Side-chain edits in a nanobody designed against an archaeal Roadblock/LAMTOR2 protein

The target is a Roadblock/LAMTOR2 domain-containing protein from a Thermoprotei archaeon, and the sequence used may represent only one domain of it. Its site brings together the N-terminal helix, neighbouring strands and loops, and the C-terminus, and mixes hydrophobic patches with charged side chains. The binder is a nanobody that meets this site with its three complementarity-determining regions (CDRs).

Target sequence: MSSRYDQMKETLLKLIKDNPHIDFAEIVSTDGLPIISSIDSPEEESKIAAMAAAISGVAERFATELKKGKIDQVSLFADNGGVIIVSITPEAYLAVTFTAGAKLGLILHDINMTRRKLSEFMS

Starting nanobody: DVQLVESGGGVVQPGGSLRLSCVASGYDDSVLLFGWYRQAPGKEREKVAHILYPRGGYYADSAKGRFTISRDESKNTVYLQMNSLRPEDTAAYYCRALFFDNLVFYWGQGTLVTVSS

Computed backbone of the complex, before any changes:
């Protein structure tokens, strides 16, 4: 049992605790596998991971076709909130969902701090 | 350096069994996910099964009920027990691992499984 797994999961949980508009966070692979999640629902984790990877894959192809380079971030804004997906490594993303009324600057700040914290557990 | 070393492939008759093994080295106690993939001639590589800490195994439909993925955390080793083998299971089988240390996937070199009379 890895203490680093626990530390990374706690980092995701702290992101949610520290921002009342953030309701879900998950580290997912680029091929759609749920790696570490803020929840313990295997069906929901897998569903969200698959969707995050699909959206990011299309975004990557779009950026490549338009000669814009590699995707760092994908953002979705909908009636009741949104989803932000950021790259952690070439093969892993951090997917974060948030409720309506969130201040985007604060969400992005907290996501970036979380990305940096996660990298501390990596060599 | 990270290395994945596979073993256990071979030739077997339909209905037979094989057990594949893959040992991960380079980091101690740090594999979050092991997976087994296969690639038959002329086909794209497909997932067979994966096992993700701290959960049990997840299987492709073609493997359910016949294959069992398991891991020995003390040896950083993943196994694929393959039972009731069929000719369509003939493929190169690849071990895949995601290391906690960098969240990067690594692949083994593959081991060949041939199911024929």
């Amino acid at each position: 049992m890895s203490s680093r797994y626990d530390q990374m999961k706690e980092t995701l949980l702290k992101l949610i605790k520290d921002n009342p508009h953030i309701d879900f966070a998950e580290i997912v692979s680029t091929d759609g596998l749920p790696i570490i999640s803020s929840i313990d629902s295997p069906e929901e984790e897998s569903k969200i991971a698959a969707m995050a990877a699909a959206i990011s894959g299309v975004a990557e192809r779009f950026a490549t076709e338009l000669k814009k380079g590699k995707i760092d971030q994908v953002s979705l804004f909908a009636d009741n909130g949104g989803v932000i997906i950021v790259s952690i490594t070439p093969e892993a993303y951090l997917a974060v969902t948030f409720t309506a009324g969130a201040k985007l600057g604060l969400i992005l700040h907290d996501i970036n701090m979380t990305r940096r914290k996660l990298s501390e557990f990596m060599s | 350096d990270v290395q994945l070393v596979e073993s256990g492939g071979g030739v077997v008759q339909p209905g037979g069994s094989l057990r594949l093994s893959c040992v991960a080295s380079g980091y101690d106690d740090s594999v979050l996910l092991f997976g087994w993939y296969r690639q038959a001639p002329g086909k794209e590589r497909e997932k067979v099964a994966h096992i993700l800490y701290p959960r049990g195994g997840y299987y492709a439909d073609s493997a359910k009920g016949r294959f069992t993925i398991s891991r020995d955390e003390s040896k950083n080793t993943v196994y694929l027990q393959m039972n009731s083998l069929r000719p369509e299971d003939t493929a190169a089988y690849y071990c895949r691992a995601l290391f906690f240390d960098n969240l990067v996937f690594y692949w083994g070199q593959g081991t060949l499984v041939t199911v024929s009379s």

Residues are numbered sequentially along each chain, without an antibody numbering scheme. Every structure, gain, loss and tie described here is a computational estimate, and none is measured. Each mutant carries one edit to the running best, which is initially the starting nanobody.

The first mutant has alanine in place of Arg96, a CDR3 residue that forms a salt bridge with the target's Asp31. After this edit, the binder is predicted to bind about as before. Alanine makes no lasting contact and the nanobody settles in a different orientation, so the tie says little about the bridge's value in the original arrangement. Arg96 is retained.

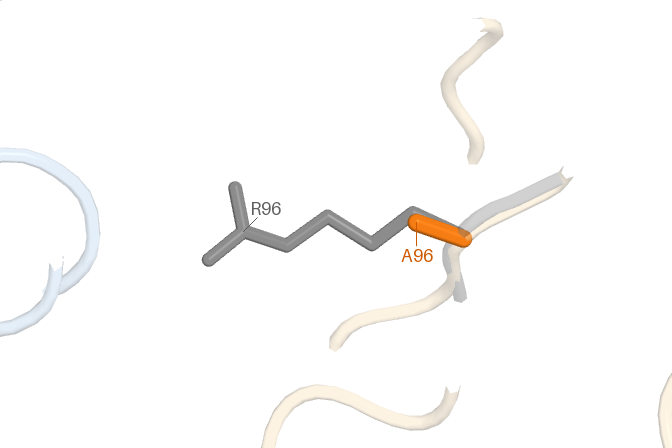
Alanine in place of Arg96, with the old binder laid onto the new pose and no target residue near enough to draw; close-ups show the old side chain in gray, the new in orange and target residues in blue. Dashes in these pictures mark polar contacts in a single prediction; a bond that most other predictions lack is treated as absent in the text.

Also in CDR3, Asp101 forms a salt bridge with the target's Arg4 and a backbone-to-backbone hydrogen bond with its Ser123. Glutamine in place of Asp101 is a probable impairment. The model cannot place this mutant reliably on the target. The longer side chain may fit poorly beside the target's C-terminus, but no contacts are available to confirm this.

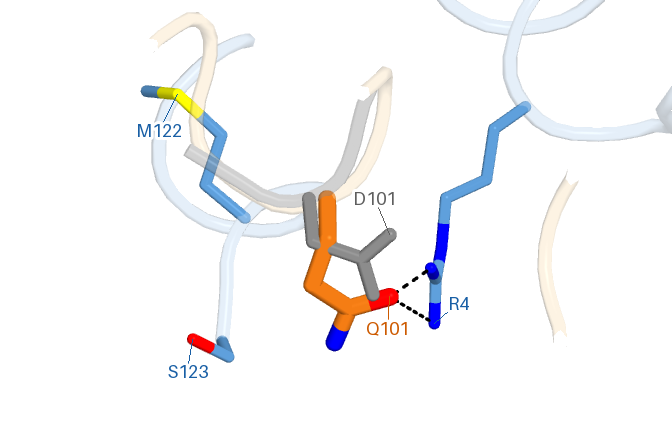
Glutamine in place of Asp101, with the target's Arg4, Met122 and Ser123.

The next edit puts valine in place of Phe100, a CDR3 residue lying against Arg4, Tyr5 and Met8 of the target's N-terminal helix. Its predicted effect on binding is positive. Valine keeps Arg4 and Met8 and trades Tyr5 for Met1, which the binder's Leu32 now also reaches. A smaller hydrophobic group may let the loops sit more comfortably against the helix. This mutant becomes the running best.

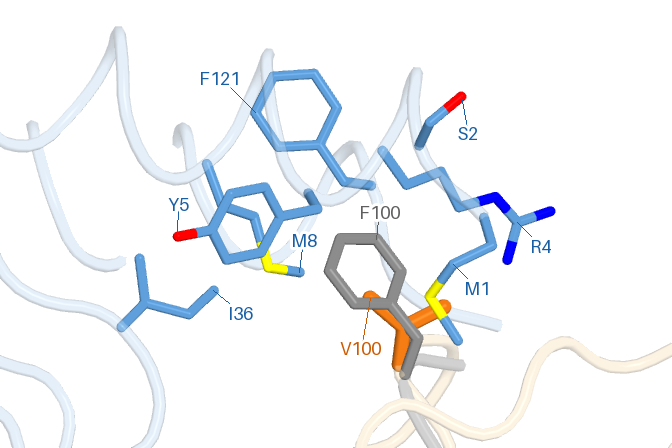
Valine in place of Phe100, with target residues including Met1, Arg4, Tyr5 and Met8.

In CDR1, the binder's Val31 only grazes the target's Met1. With tyrosine in place of Val31, predicted recognition of the target is far poorer than in the running best. No dependable binding geometry emerges. So marginal a contact does not explain the loss, although a large ring could crowd the target's N-terminus or distort CDR1.

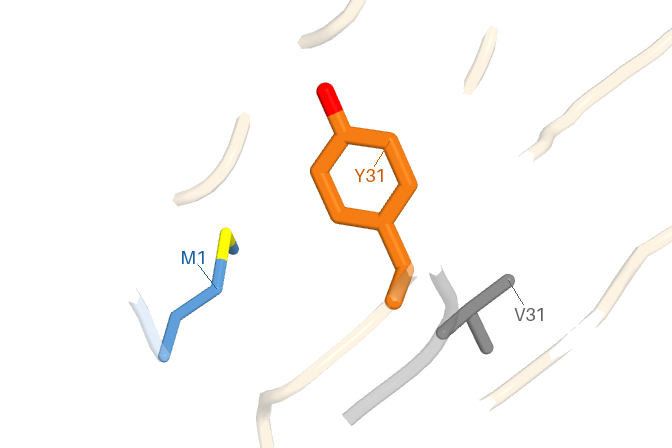
Tyrosine in place of Val31, with the target's Met1.

Alanine in place of Asp101 is evaluated next, at the residue that pairs with the target's Arg4 and bonds to the backbone of Ser123. This binder is expected to bind about as strongly as the running best. The backbone bond survives, and the binder's Asp29 takes up a salt bridge with Arg4, which may compensate for the lost one. Elsewhere, Leu103 gains the target's Ile27, while Pro54 and Val100 lose its Tyr5 and Met8, respectively. The edit is not carried forward.

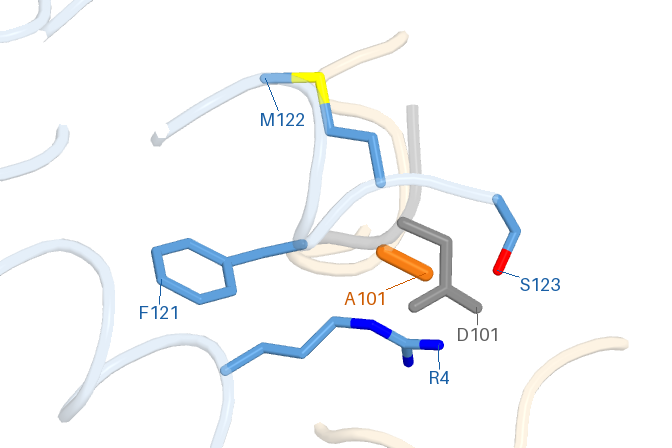
Alanine in place of Asp101, with the target's Arg4, Phe121, Met122 and Ser123.

Phe105 in CDR3 rests against the target's Ser29 and Glu91, and forms a backbone hydrogen bond to Glu91. With tyrosine in place of Phe105, the binder is predicted to bind more loosely. Its position on the target is uncertain. The only chemical difference is a hydroxyl, which suggests that the ring has little room for a polar extension.

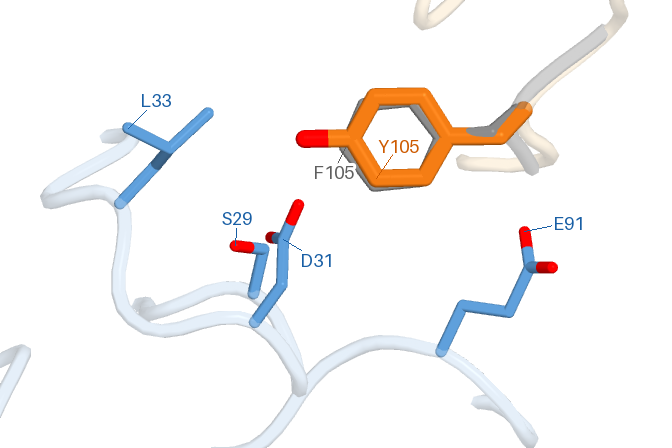
Tyrosine in place of Phe105, laid onto the earlier design's pose, with the target's Ser29, Asp31, Leu33 and Glu91.

The adjacent CDR3 residue, Val104, makes only glancing contact with the target's Glu91. Arginine in place of Val104 is a probable improvement. The new side chain lies along the target's Pro90 and Glu91 and forms a salt bridge with the glutamate. Arginine plausibly suits this loop because its aliphatic stem can cover the proline while its charged tip meets the acid. The edit joins Val100 in the running best.

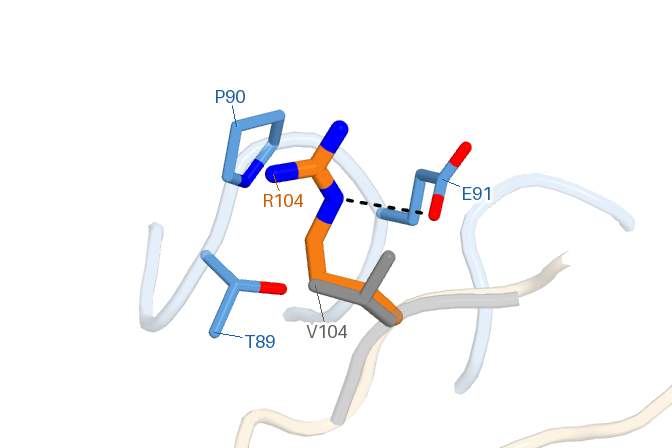
Arginine in place of Val104, with the target's Thr89, Pro90 and Glu91.

Another mutant has histidine in place of Arg96, the salt-bridge partner of the target's Asp31. The predicted effect on binding is strongly negative, and the complex has no well-defined arrangement. Histidine is shorter and mostly uncharged, so it probably cannot sustain the bridge. Since alanine gives a tie in an earlier background, albeit in another orientation, an awkward fit of the ring may matter as well as the charge.

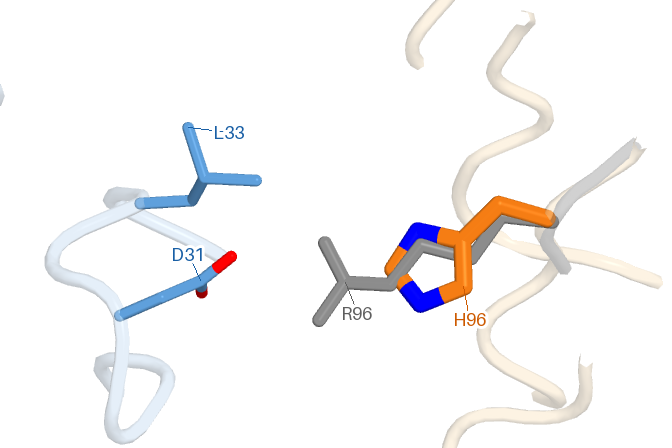
Histidine in place of Arg96, laid onto the earlier design's pose, with the target's Asp31 and Leu33.

Tyr27 in CDR1 just brushes the target's Ser123. In the mutant with alanine in place of Tyr27, recognition is predicted to be poorer than in the running best. Alanine has no persistent contact with the target. The lost contact seems too minor to explain the result, and the ring may instead help to hold CDR1 in shape.

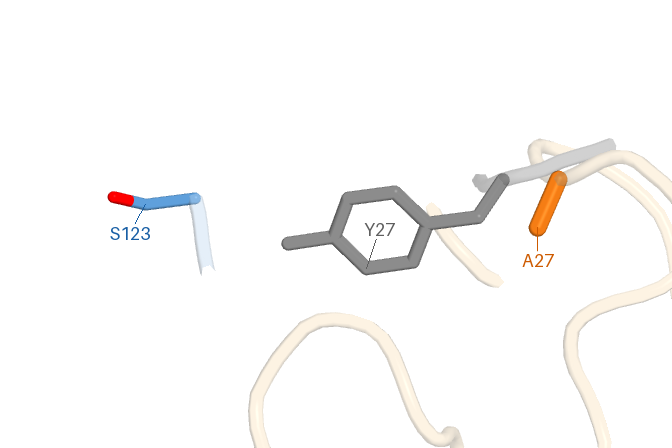
Alanine in place of Tyr27, with the target's Ser123.

Tyrosine in place of Phe105 is evaluated again, now alongside Arg104, with the original ring still against the target's Ser29 and Glu91. This binder is expected to bind more weakly than the running best. Tyrosine keeps both neighbours and hydrogen-bonds to the target's Ser29 and Asp31, though the backbone bond to Glu91 disappears. The binder's Asp29, His50 and Arg104 also gain contact with the target's Arg4, Leu33 and Thr89, respectively. Added contacts need not be a net gain: accommodating the hydroxyl and stripping it of water may cost more than its bonds return.

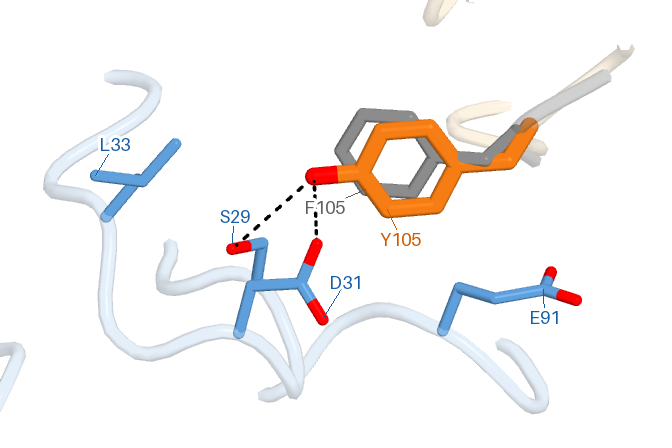
Tyrosine in place of Phe105, with the target's Ser29, Asp31, Leu33 and Glu91.

A further CDR1 mutant has leucine in place of Val31, which lies at the edge of contact with the target's Met1. After this edit, the binder is predicted to bind much more loosely, and its docking is unresolved. Leucine and tyrosine are both larger than valine and neither branches at the beta carbon, so the loop may need valine's compact shape. The contacts alone offer no explanation.

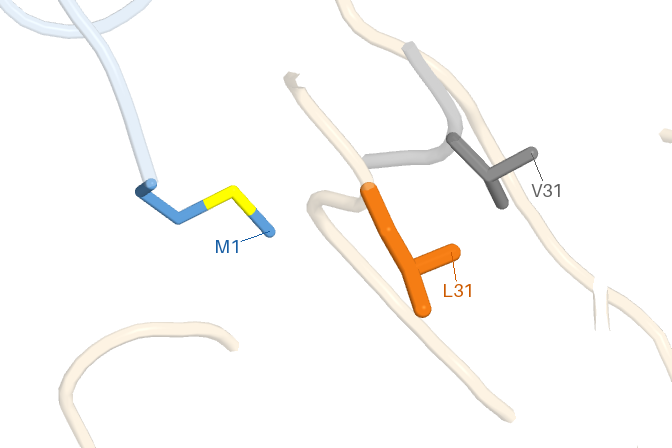
Leucine in place of Val31, with the target's Met1.

In CDR2, Tyr53 covers the target's Met1, Ser2 and Tyr5. Serine in place of Tyr53 is a probable impairment, and a large one. The model finds no trustworthy placement for this mutant. Serine retains a hydroxyl but lacks the ring, so the broad aromatic surface is presumably what the start of the target's helix requires.

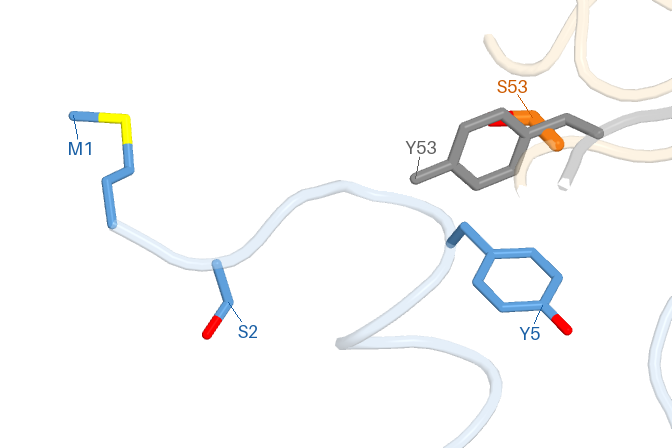
Serine in place of Tyr53, with the target's Met1, Ser2 and Tyr5.

Leu103 in CDR3 nestles against the target's Ala92 and Met122, with a backbone hydrogen bond to its Thr89. The computed effect of asparagine in place of Leu103 is strongly negative. The nanobody no longer has a clear seat on the target. Asparagine is close to leucine in size, so the likely cause is a polar amide in hydrophobic surroundings.

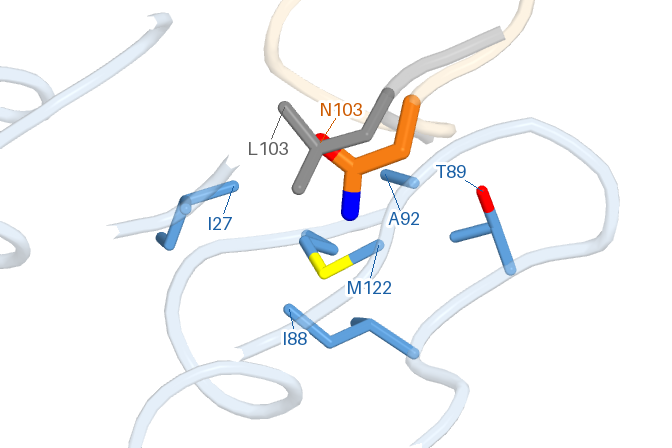
Asparagine in place of Leu103, laid onto the earlier design's pose, with the target's Ile27, Ile88, Thr89, Ala92 and Met122.

The next mutant has asparagine in place of Asp101, the partner of the target's Arg4 and Ser123. Its predicted recognition of the target is about equal to that of the running best. The salt bridge goes and the backbone bond to Ser123 remains, as with alanine. The charge therefore appears dispensable, and glutamine's cost may come from its length, although that edit is made in a different background. Asp101 stays.

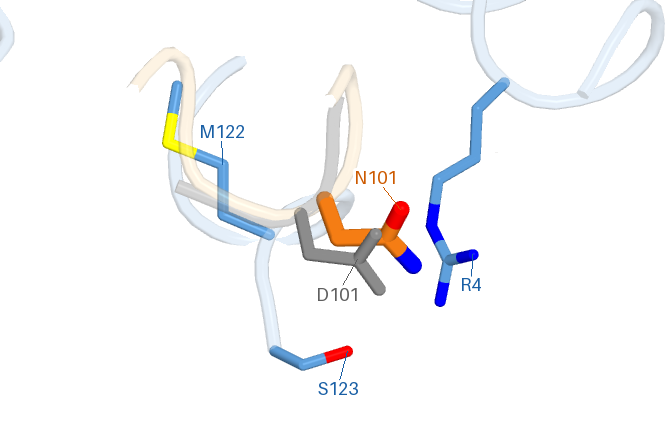
Asparagine in place of Asp101, with the target's Arg4, Met122 and Ser123.

Phenylalanine in place of the binder's Leu33 is then evaluated, at a CDR1 position that scarcely meets the target's own Leu33. This binder is expected to bind much more strongly than the running best. The ring makes firm contact with the target's leucine, and Phe105 now does too. Val100 regains the target's Tyr5, while Leu103 loses its Ala92. The larger side chain probably fills a gap and completes a hydrophobic cluster, and the mutant becomes the running best.

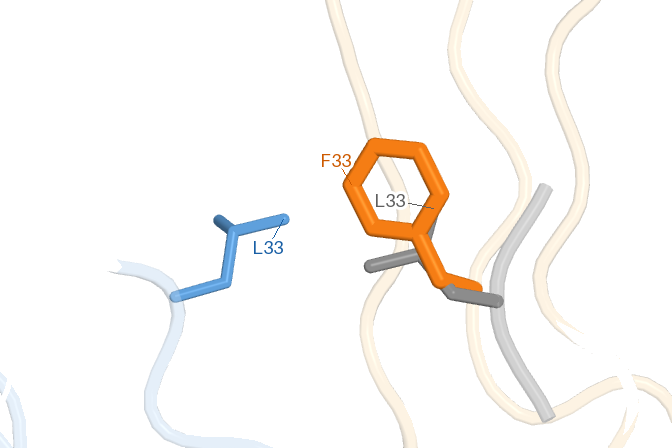
Phenylalanine in place of the binder's Leu33, with the target's Leu33.

Phe105 now touches the target's Ser29, Leu33 and Glu91 and keeps its backbone bond to Glu91. With tryptophan in place of Phe105, the binder is expected to bind far more loosely. No convincing complex is obtained. Together with the tyrosine results, this suggests a space that fits phenylalanine but resists a larger or more polar ring.

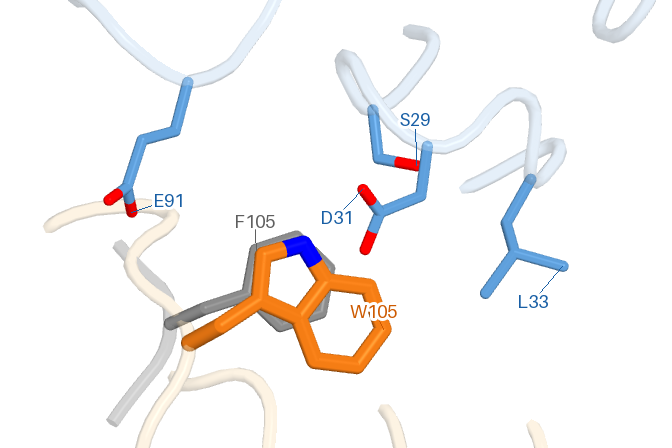
Tryptophan in place of Phe105, with the target's Ser29, Asp31, Leu33 and Glu91.

The best design overall carries Phe33, Val100 and Arg104. It is predicted to bind far better than the starting nanobody, and its interface is modelled with confidence.

Final nanobody: DVQLVESGGGVVQPGGSLRLSCVASGYDDSVLFFGWYRQAPGKEREKVAHILYPRGGYYADSAKGRFTISRDESKNTVYLQMNSLRPEDTAAYYCRALFVDNLRFYWGQGTLVTVSS

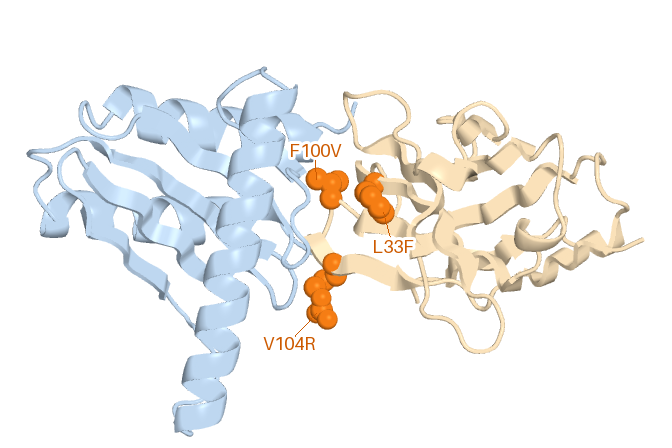
The whole final complex, with the target in pale blue, the binder in pale orange and the side chains that differ from the start as orange spheres.

The predictions favor a binder that covers this target's hydrophobic patches with closely fitted side chains. The target's Leu33 is best met by phenylalanines at binder positions 33 and 105. Its N-terminal helix favors an aromatic ring at position 53 and a small hydrophobic residue at 100, while its Met8, Ile27 and Met122 suit leucine at 103. Among the charged contacts, the models favor arginine at 104 beside the target's Glu91 and retain Arg96 opposite its Asp31, on more mixed evidence. Position 101 tolerates short side chains, charged or not, that preserve the backbone bond to the target's Ser123. The binder's Leu32, Leu52, Arg55 and Leu98 also contribute contacts but remain untested.

The predictions disfavor tyrosine or tryptophan at 105, a polar residue at 103, histidine at 96, glutamine at 101 and loss of the ring at 53. They also favor keeping the binder's Tyr27 and Val31, where substitutions are costly even though both residues hardly contact the target.